The target was 3-dehydroquinate dehydratase 2.

Target sequence: MKPLILVLNGPNLNMLGTREPAQYGHETLADLAQGCADTAHAHGLEIEFRQTNHEGELIDWIHAARGRCAGIVINPGAWTHTSVAIRDALVASELPVIEVHLSNVHKREPFRHLSFVSSIAVGVICGLGSHGYRMALSHFAELLQERAA

Starting minibinder sequence: GKTMEEIYKKKDEEKYVMLFNPDGSIRPRYVTAEELEEYPKDALGYVVQDEESGKYYLFSKNHNLLEIFDTYDEAFQEFLKDPDYPYRNQ

The two are predicted to dock like this:
């Protein structure tokens, strides 16, 4: 069976491609999902793709990944900078986590420079648009191949 | 409207499919028509593109045509707005 990677998207990412195209381009969340699926397919992975504007729902999904998924790619959106609860859920999942951001959060407002997720993540990819998600999936393929060897 | 079998040119050709599940998840993946005929036992439905028309066909888990969209994003947004979208609960 192919390993399943959970790809999680936090608040407002449902609006991708329909608002602020000068900042984020025209790529939609559905386009992002397809790019992730293409990369996963090329590497022998499957993905589960979710987005929510409800913090508790994201936490419940992280809990449900335990023992079911092989890893988590997460763009927590604004909750990157505010949510110890999401951090704690990710720790409790016992899964490897790669944190991604479409924008370079370090070039934005000072309140975006702190991440509650980064210290428990395998790595952080920011500022590379949707390619950051695809890079994260490629890295999981490498990690999981090393475990199987 | 076309059937799922008419959208595939070969039964062993993989096509991109967006599976919609009752738990609110989306499983975007590449599947063959053969895999899709046995799939999805626990999904609400799935969307696949008809290459001839460029349209996106939403089928039930029993492979009945439910709706045709102009883009994947339209189908994706309907699911995000209402995970209990009536077509998903048949």
């Amino acid at each position: 069976m192919k390993p399943l990677i959970l790809v999680l998207n936090g608040p407002n990412l449902n609006m991708l491609g329909t608002r602020e195209p000068a900042q984020y381009g025209h790529e939609t969340l559905a386009d992002l999902a397809q790019g992730c699926a293409d990369t996963a397919h090329a590497h022998g992975l499957e993905i589960e793709f979710r987005q929510t504007n409800h913090e508790g729902e994201l936490i419940d999904w992280i809990h449900a990944a335990r023992g079911r998924c092989a890893g988590i790619v997460i763009n927590p959106g604004a909750w990157t900078h505010t949510s110890v609860a999401i951090r704690d859920a990710l720790v409790a999942s016992e899964l490897p986590v790669i944190e991604v951001h479409l924008s370079n959060v370090h070039k934005r407002e000072p309140f975006r420079h702190l991440s509650f997720v980064s210290s428990i993540a395998v790595g952080v990819i920011c500022g590379l648009g949707s390619h950051g998600y695809r890079m994260a999936l490629s890295h999981f393929a490498e990690l999981l191949q090393e475990r199987a060897a | 409207g076309k059937t799922m079998e008419e959208i595939y040119k070969k039964k062993d050709e993989e096509k991109y499919v967006m599976l919609f599940n009752p738990d609110g998840s989306i499983r975007p993946r590449y599947v063959t028509a053969e895999e899709l005929e046995e799939y999805p036992k626990d999904a609400l439905g799935y969307v696949v593109q008809d290459e001839e028309s460029g349209k996106y066909y939403l089928f039930s888990k029993n492979h009945n045509l439910l709706e045709i969209f102009d883009t994947y994003d339209e189908a994706f947004q309907e699911f995000l707005k209402d995970p209990d979208y009536p077509y998903r609960n048949q």

Every structure and every change in binding described here was predicted computationally, not measured.

## Candidate 1: positions 5 and 71

The binder received arginine in place of Glu5 and serine in place of Thr71, two loop residues with no lasting target contact. Predicted affinity rose, and this became the working design. Neither new side chain engaged the target, so the contacts did not explain the gain.

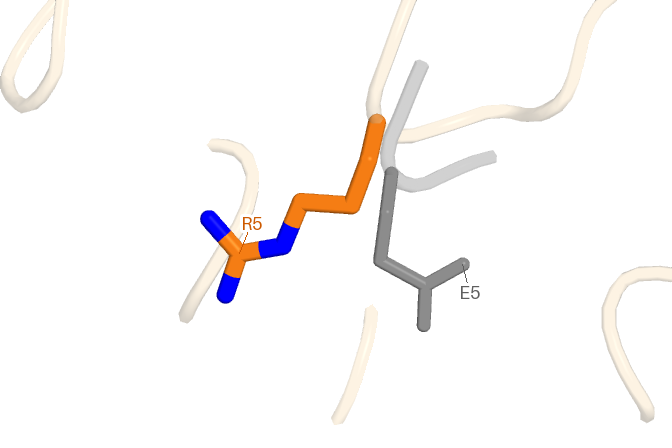
Arginine in place of binder Glu5, with the old side chain gray and the new one orange; target residues, blue in close-ups, are too distant to appear. The close-ups each come from a single predicted structure, whose polar contacts are dashed; a bond that most other predictions lack is treated as absent in the text.

## Candidate 2: positions 28 and 30

The binder's second strand took aspartate in place of Pro28 and asparagine in place of Tyr30. The proline had rested against target Ala37, Ile47 and Phe49, while the tyrosine lay against target His41 and hydrogen-bonded to Asp38. Predicted affinity fell sharply, and both mutations were dropped. The binder could no longer be placed reliably. Putting a charge into a nonpolar patch was a plausible cause, though losing the tyrosine ring may also have mattered.

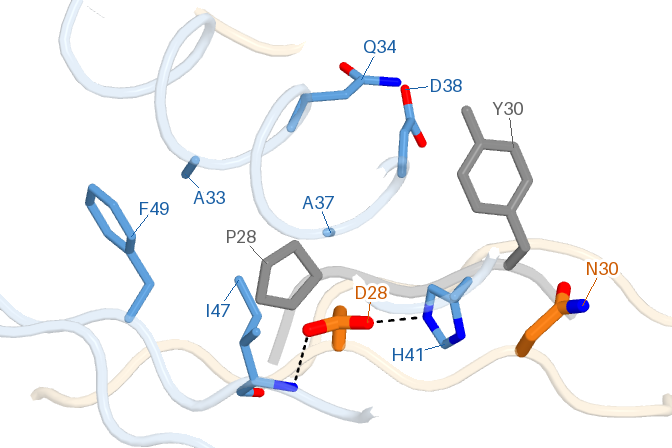
Aspartate in place of binder Pro28 and asparagine in place of Tyr30, with target Ala37, Asp38, His41, Ile47 and Phe49.

## Candidate 3: positions 52 and 76

Next came aspartate in place of Glu52, in a binder loop off the interface, and leucine in place of Phe76, which reached from the second helix to target Leu29, Ala30 and Phe49. Predicted affinity rose, and both joined the working design. Leucine kept the Leu29 and Ala30 contacts, while binder Ile26 settled against target Phe49, and binder Asp73 met target Ala30 and hydrogen-bonded to its backbone. The smaller side chain may have let its neighbours seat better, although it was not tested alone.

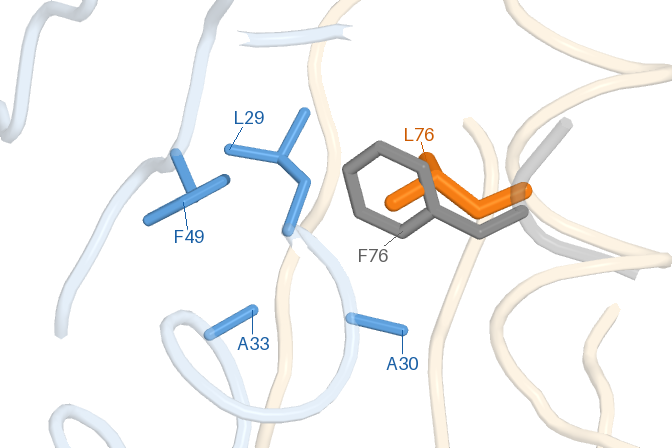
Leucine in place of binder Phe76, with target Leu29, Ala30, Ala33 and Phe49.

## Candidate 4: positions 39, 40, 56 and 78

This candidate carried lysine in place of Tyr39 and alanine in place of Pro40 in the binder's first helix, histidine in place of Tyr56 in its fourth strand, and leucine in place of Glu78 in its second helix. None of the originals touched the target consistently. Predicted affinity rose, so all four were carried forward. The replacements made no steady contacts either, leaving the gain unexplained.

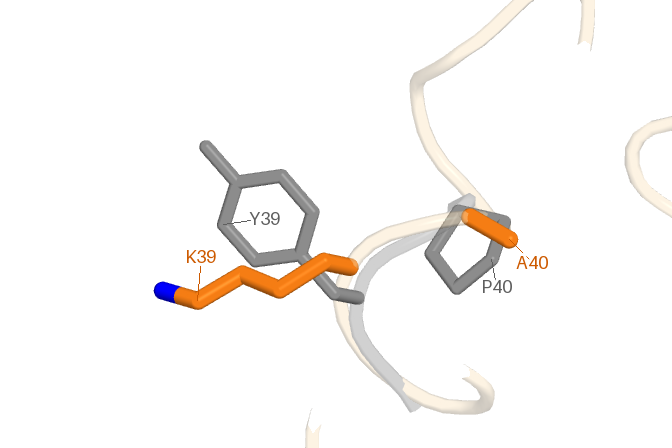
Lysine in place of binder Tyr39 and alanine in place of Pro40, with no target residue near enough to show.

## Candidate 5: positions 16 and 76

Lysine in place of Tyr16, on the binder's first strand, came with isoleucine in place of Leu76. The tyrosine had covered target Gln34 and Ala37, and the leucine target Leu29 and Ala30. Predicted affinity fell steeply, and neither was kept. Lysine formed a salt bridge with target Asp38, but isoleucine held only Ala30, and binder Glu14 lost its hydrogen bond to target His41. An exposed ion pair was probably poor compensation for the lost packing.

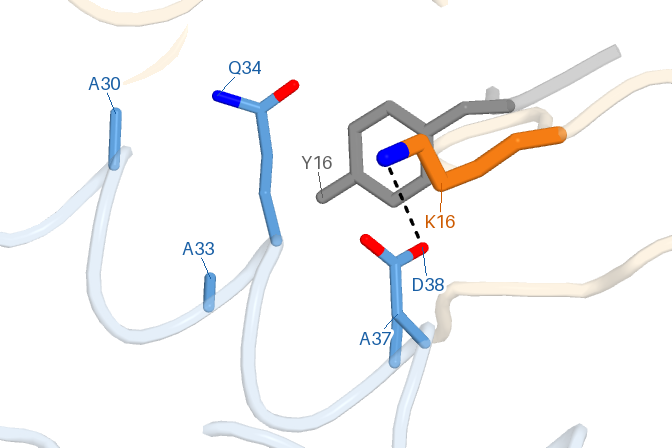
Lysine in place of binder Tyr16, with target Gln34, Ala37 and Asp38.

## Candidate 6: positions 23 and 26

Here the binder had tyrosine in place of Asp23 and threonine in place of Ile26. The loop aspartate, near the like-charged target Glu48, had made a salt bridge and a backbone hydrogen bond with target Arg50. The strand isoleucine had both touched target Phe49 and paired with it backbone to backbone. A large fall in predicted affinity ruled the pair out. Tyrosine left Arg50 for a backbone bond to target Trp61; threonine kept the pairing but exchanged packing for another hydrogen bond. Either lost contact could have been responsible.

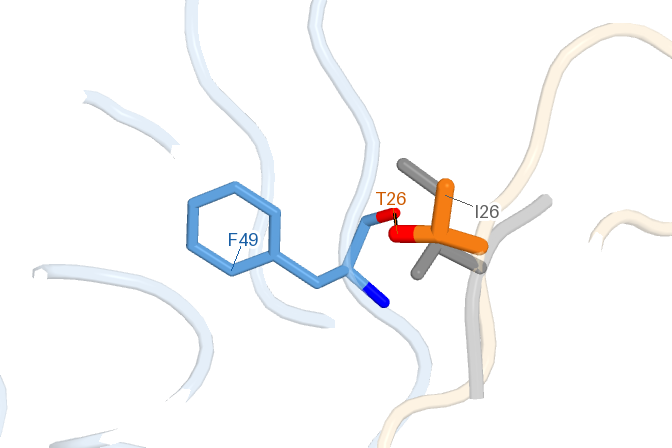
Threonine in place of binder Ile26, beside target Phe49.

## Candidate 7: positions 16 and 28

The mutations were phenylalanine in place of Tyr16, which lay over target Gln34 and Ala37, and valine in place of Pro28, which met target Ala37, Ile47 and Phe49. Predicted affinity fell a long way, and the working design stood. Phenylalanine preserved the tyrosine's contacts, whereas valine missed Phe49, and binder Asp23 lost its backbone bond to target Arg50. That made the proline substitution the likelier culprit, perhaps because its ring had also shaped the strand.

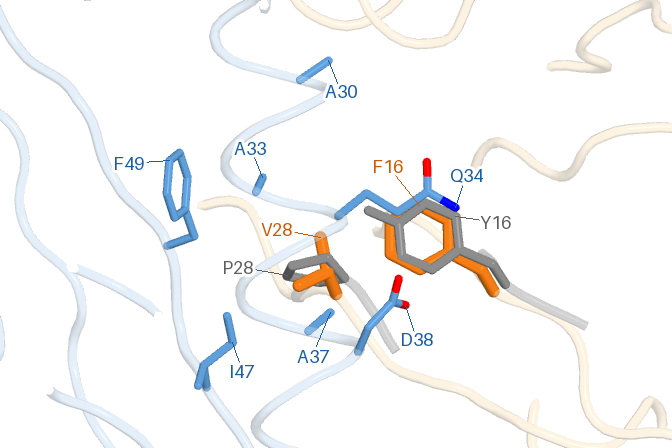
Valine in place of binder Pro28 and phenylalanine in place of Tyr16, with target Gln34, Ala37, Ile47 and Phe49.

## Candidate 8: positions 14 and 80

Alanine went in place of both binder Glu14, a loop residue hydrogen-bonded to target His41, and Leu80, a helix residue that grazed target Asn14, Leu29 and Gln51. Predicted affinity fell markedly, and both were discarded. Neither alanine reached the target; binder Ile26 also lost its packing against target Phe49, and binder Asp73 its hold on target Ala30. These peripheral side chains may have helped seat the rest of the interface.

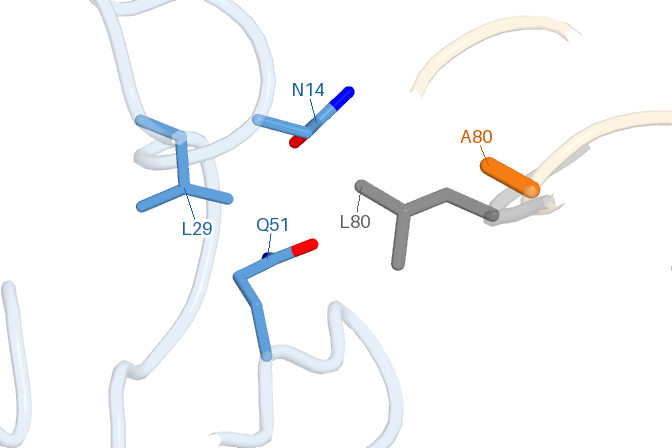
Alanine in place of binder Leu80, with target Asn14, Leu29 and Gln51.

## Candidate 9: positions 18 and 72

Valine in place of Met18, on the binder's first strand, accompanied leucine in place of Tyr72, on its second helix. Methionine had leaned on target Ala30, and tyrosine had brushed target Ala30 and Gln34. Predicted affinity fell far below that of the working design, which was retained. Leucine now contacted Ala30, but valine made no steady contact, and binder Asp73 lost its hydrogen bond there. Valine may have lacked methionine's reach.

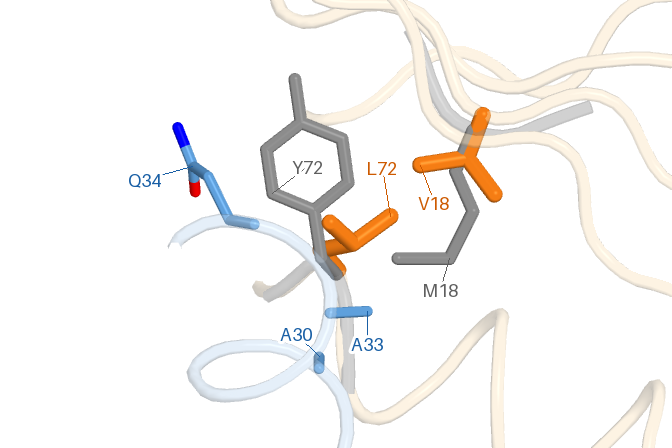
Leucine in place of binder Tyr72 and valine in place of Met18, with target Ala30, Ala33 and Gln34.

## Candidate 10: positions 18 and 25

The binder took leucine in place of Met18, the neighbour of target Ala30, and tyrosine in place of Ser25, a second-strand residue against target Glu48 and Arg50. Predicted affinity fell heavily, so neither stayed. Leucine lost Ala30. Tyrosine kept the serine's partners, but binder Asp23 lost its backbone bond to Arg50. Either a shorter reach at 18 or crowding at 25 could have accounted for the fall.

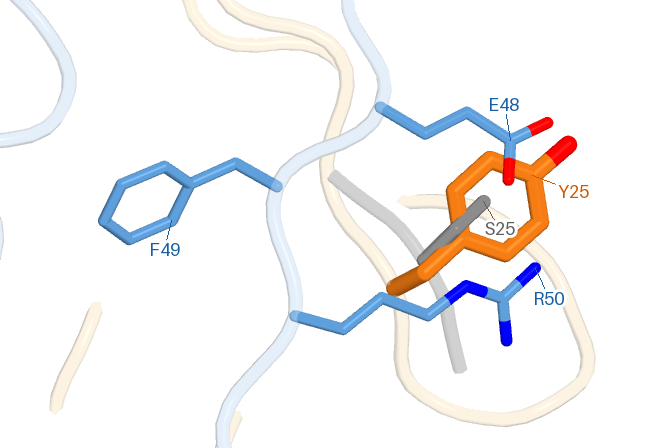
Tyrosine in place of binder Ser25, with target Glu48, Phe49 and Arg50.

## Candidate 11: positions 73 and 77

The binder's second helix received histidine in place of Asp73 and aspartate in place of Gln77. Asp73 had touched target Thr28 and Ala30, bonding to the latter's backbone, and Gln77 had bonded to the backbone of target Asn14. Predicted affinity hardly moved, and the working design stayed as it was. Histidine retained only Thr28, and the new aspartate had no steady partner, suggesting that both hydrogen bonds were dispensable.

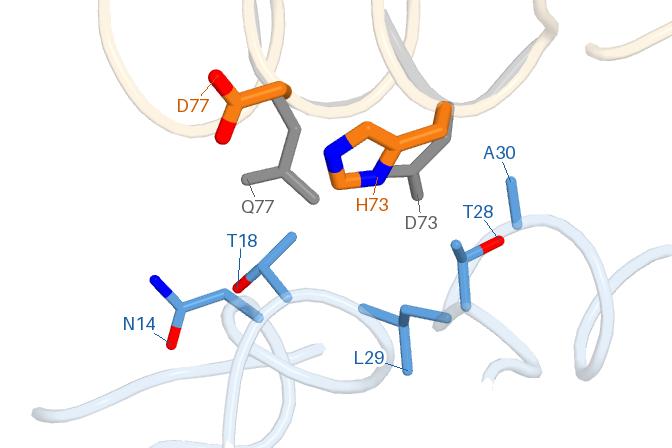
Histidine in place of binder Asp73 and aspartate in place of Gln77, with target Asn14, Thr28 and Ala30.

## Candidate 12: positions 72 and 73

Lysine in place of Tyr72, which skimmed target Ala30 and Gln34, was paired with serine in place of Asp73, which contacted target Thr28 and Ala30. Predicted affinity stayed about level, and the pair was not adopted. Lysine lay along Ala30, hydrogen-bonded to Gln34 and formed a salt bridge with target Asp31. Serine kept only Thr28, and binder Met18 left Ala30, so gains and losses may have cancelled.

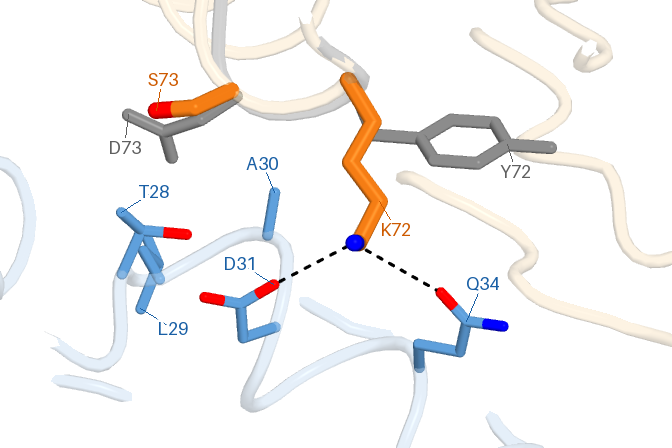
Lysine in place of binder Tyr72 and serine in place of Asp73, with target Thr28, Ala30, Asp31 and Gln34.

## Candidate 13: positions 23 and 77

This candidate had glycine in place of Asp23, the partner of target Arg50, and alanine in place of Gln77, the partner of target Asn14. With predicted affinity essentially unchanged, neither was carried forward. The salt bridge to Arg50 and the bond to Asn14 disappeared, but glycine preserved the backbone bond to Arg50. Relief of repulsion from target Glu48 may have offset the lost bridge.

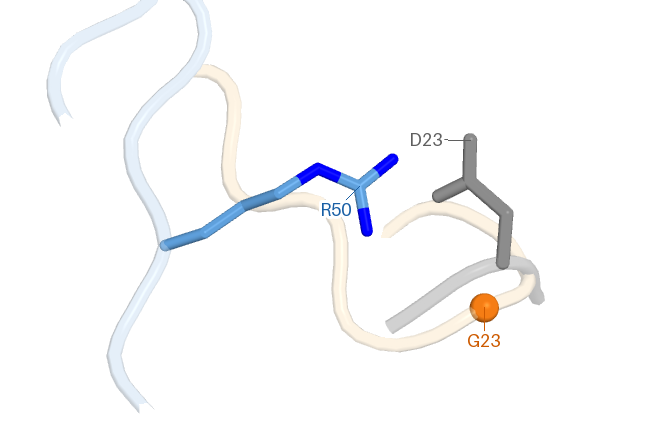
Glycine in place of binder Asp23, beside target Arg50.

## Candidate 14: positions 16 and 25

Alanine in place of Tyr16 was combined with aspartate in place of Ser25. The ring had covered target Gln34 and Ala37, and the serine had adjoined target Glu48 and Arg50. Predicted affinity fell severely, and the candidate was set aside. No dependable bound arrangement emerged. Removing the ring and bringing a negative charge beside Glu48 were both plausible causes.

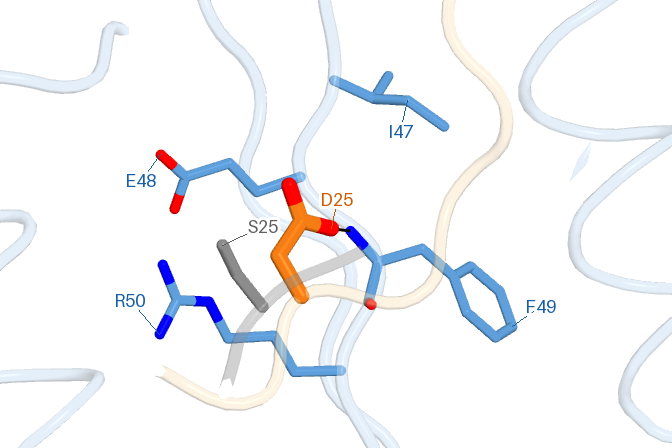
Aspartate in place of binder Ser25, with target Ile47, Glu48, Phe49 and Arg50.

## Candidate 15: positions 18 and 80

The binder carried phenylalanine in place of Met18, which rested on target Ala30, and aspartate in place of Leu80, which lightly met target Asn14, Leu29 and Gln51. The fall in predicted affinity was large, and both were rejected. Phenylalanine only grazed target Ala30 and Ala33, aspartate found no partner, and binder Ile26 and Arg27 lost packing contacts. A rigid ring may have fitted poorly at 18, or position 80 may have needed its nonpolar bulk.

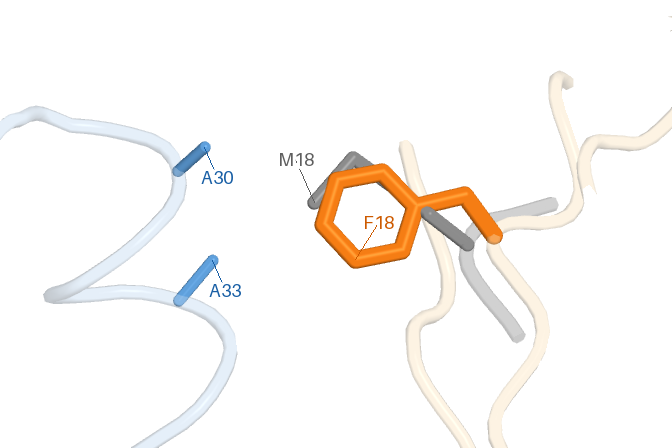
Phenylalanine in place of binder Met18, with target Ala30 and Ala33.

## Candidate 16: positions 14 and 16

Aspartate in place of Glu14, which bonded to target His41, came with phenylalanine in place of Tyr16, which covered target Gln34 and Ala37. Predicted affinity held roughly steady, leaving the working design unchanged. The shorter acid scarcely reached His41, while phenylalanine kept both contacts. Apparently neither that hydrogen bond nor the tyrosine hydroxyl was essential, which pointed toward binder Pro28 in candidate 7 and Leu80 in candidate 8.

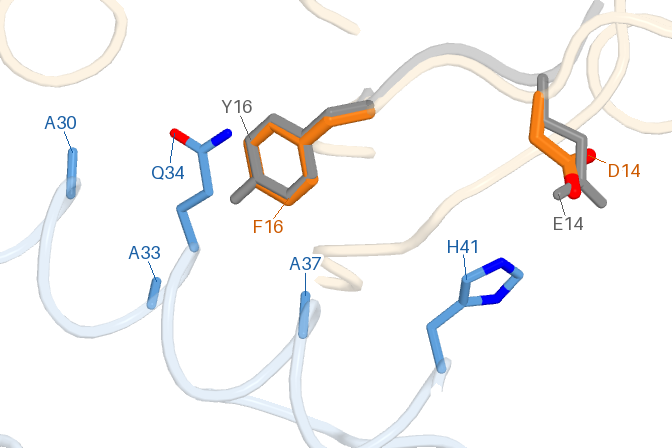
Phenylalanine in place of binder Tyr16 and aspartate in place of Glu14, with target Gln34, Ala37 and His41.

## Candidate 17: positions 25 and 30

The binder's second strand took asparagine in place of Ser25, next to target Glu48 and Arg50, and arginine in place of Tyr30, against target Asp38 and His41. There was no appreciable change in predicted affinity, and neither was kept. Both held their neighbours, with asparagine hydrogen-bonding to Glu48 and arginine forming a salt bridge with Asp38. Arginine's length and flat charged tip probably stood in for the tyrosine.

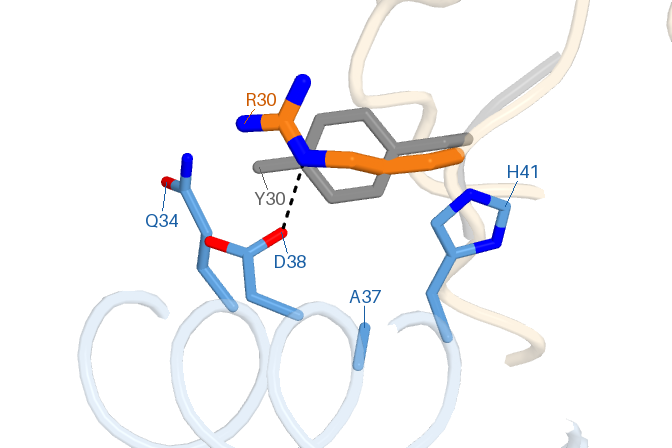
Arginine in place of binder Tyr30, with target Asp38 and His41.

## The final design

Candidate 4 was the best overall, with predicted affinity far above the start. It carried Arg5, Lys39, Ala40, Asp52, His56, Ser71, Leu76 and Leu78, of which only Leu76 steadily contacted the target.

Final sequence: GKTMREIYKKKDEEKYVMLFNPDGSIRPRYVTAEELEEKAKDALGYVVQDEDSGKHYLFSKNHNLLEIFDSYDEALQLFLKDPDYPYRNQ

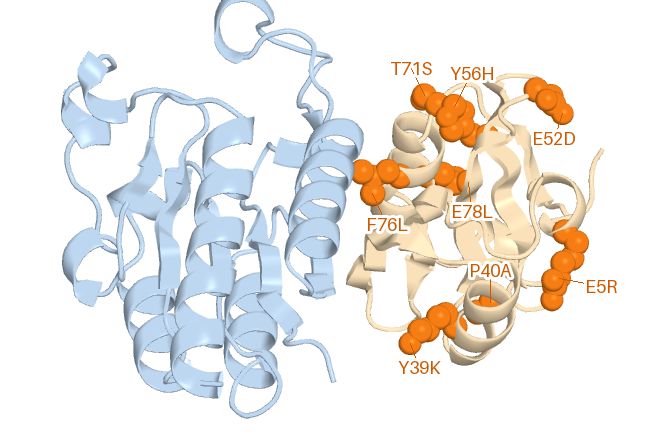
The final complex, with the target pale blue, the binder pale orange and side chains that differ from the start as orange spheres.

## What the target wants from a binder

The predictions favored a binder strand paired with the backbone of target Phe49, with nonpolar Ile26 against that residue and Pro28 in the patch it formed with Ala37 and Ile47. Binder Arg27 and Arg29 made salt bridges to target Glu48 and Glu46, but were never varied. Position 25 accepted a modest, neutral side chain, and position 30 either tyrosine or arginine, both long enough to reach target Asp38 and His41.

Along the target helix, the predictions favored an aromatic ring at binder position 16, methionine at 18, and leucine at 76 and 80. Binder positions 73 and 77 were permissive, and aspartate at 14, glycine at 23 and lysine at 72 were tolerated.

The changes to avoid, by these predictions, were replacing Pro28 or Met18, removing the ring at 16, making 26 polar, shrinking or charging 80, and putting bulk or negative charge at 25. No candidate with an added salt bridge raised predicted affinity. Because mutations always came in groups, each of these single-position preferences remained an inference.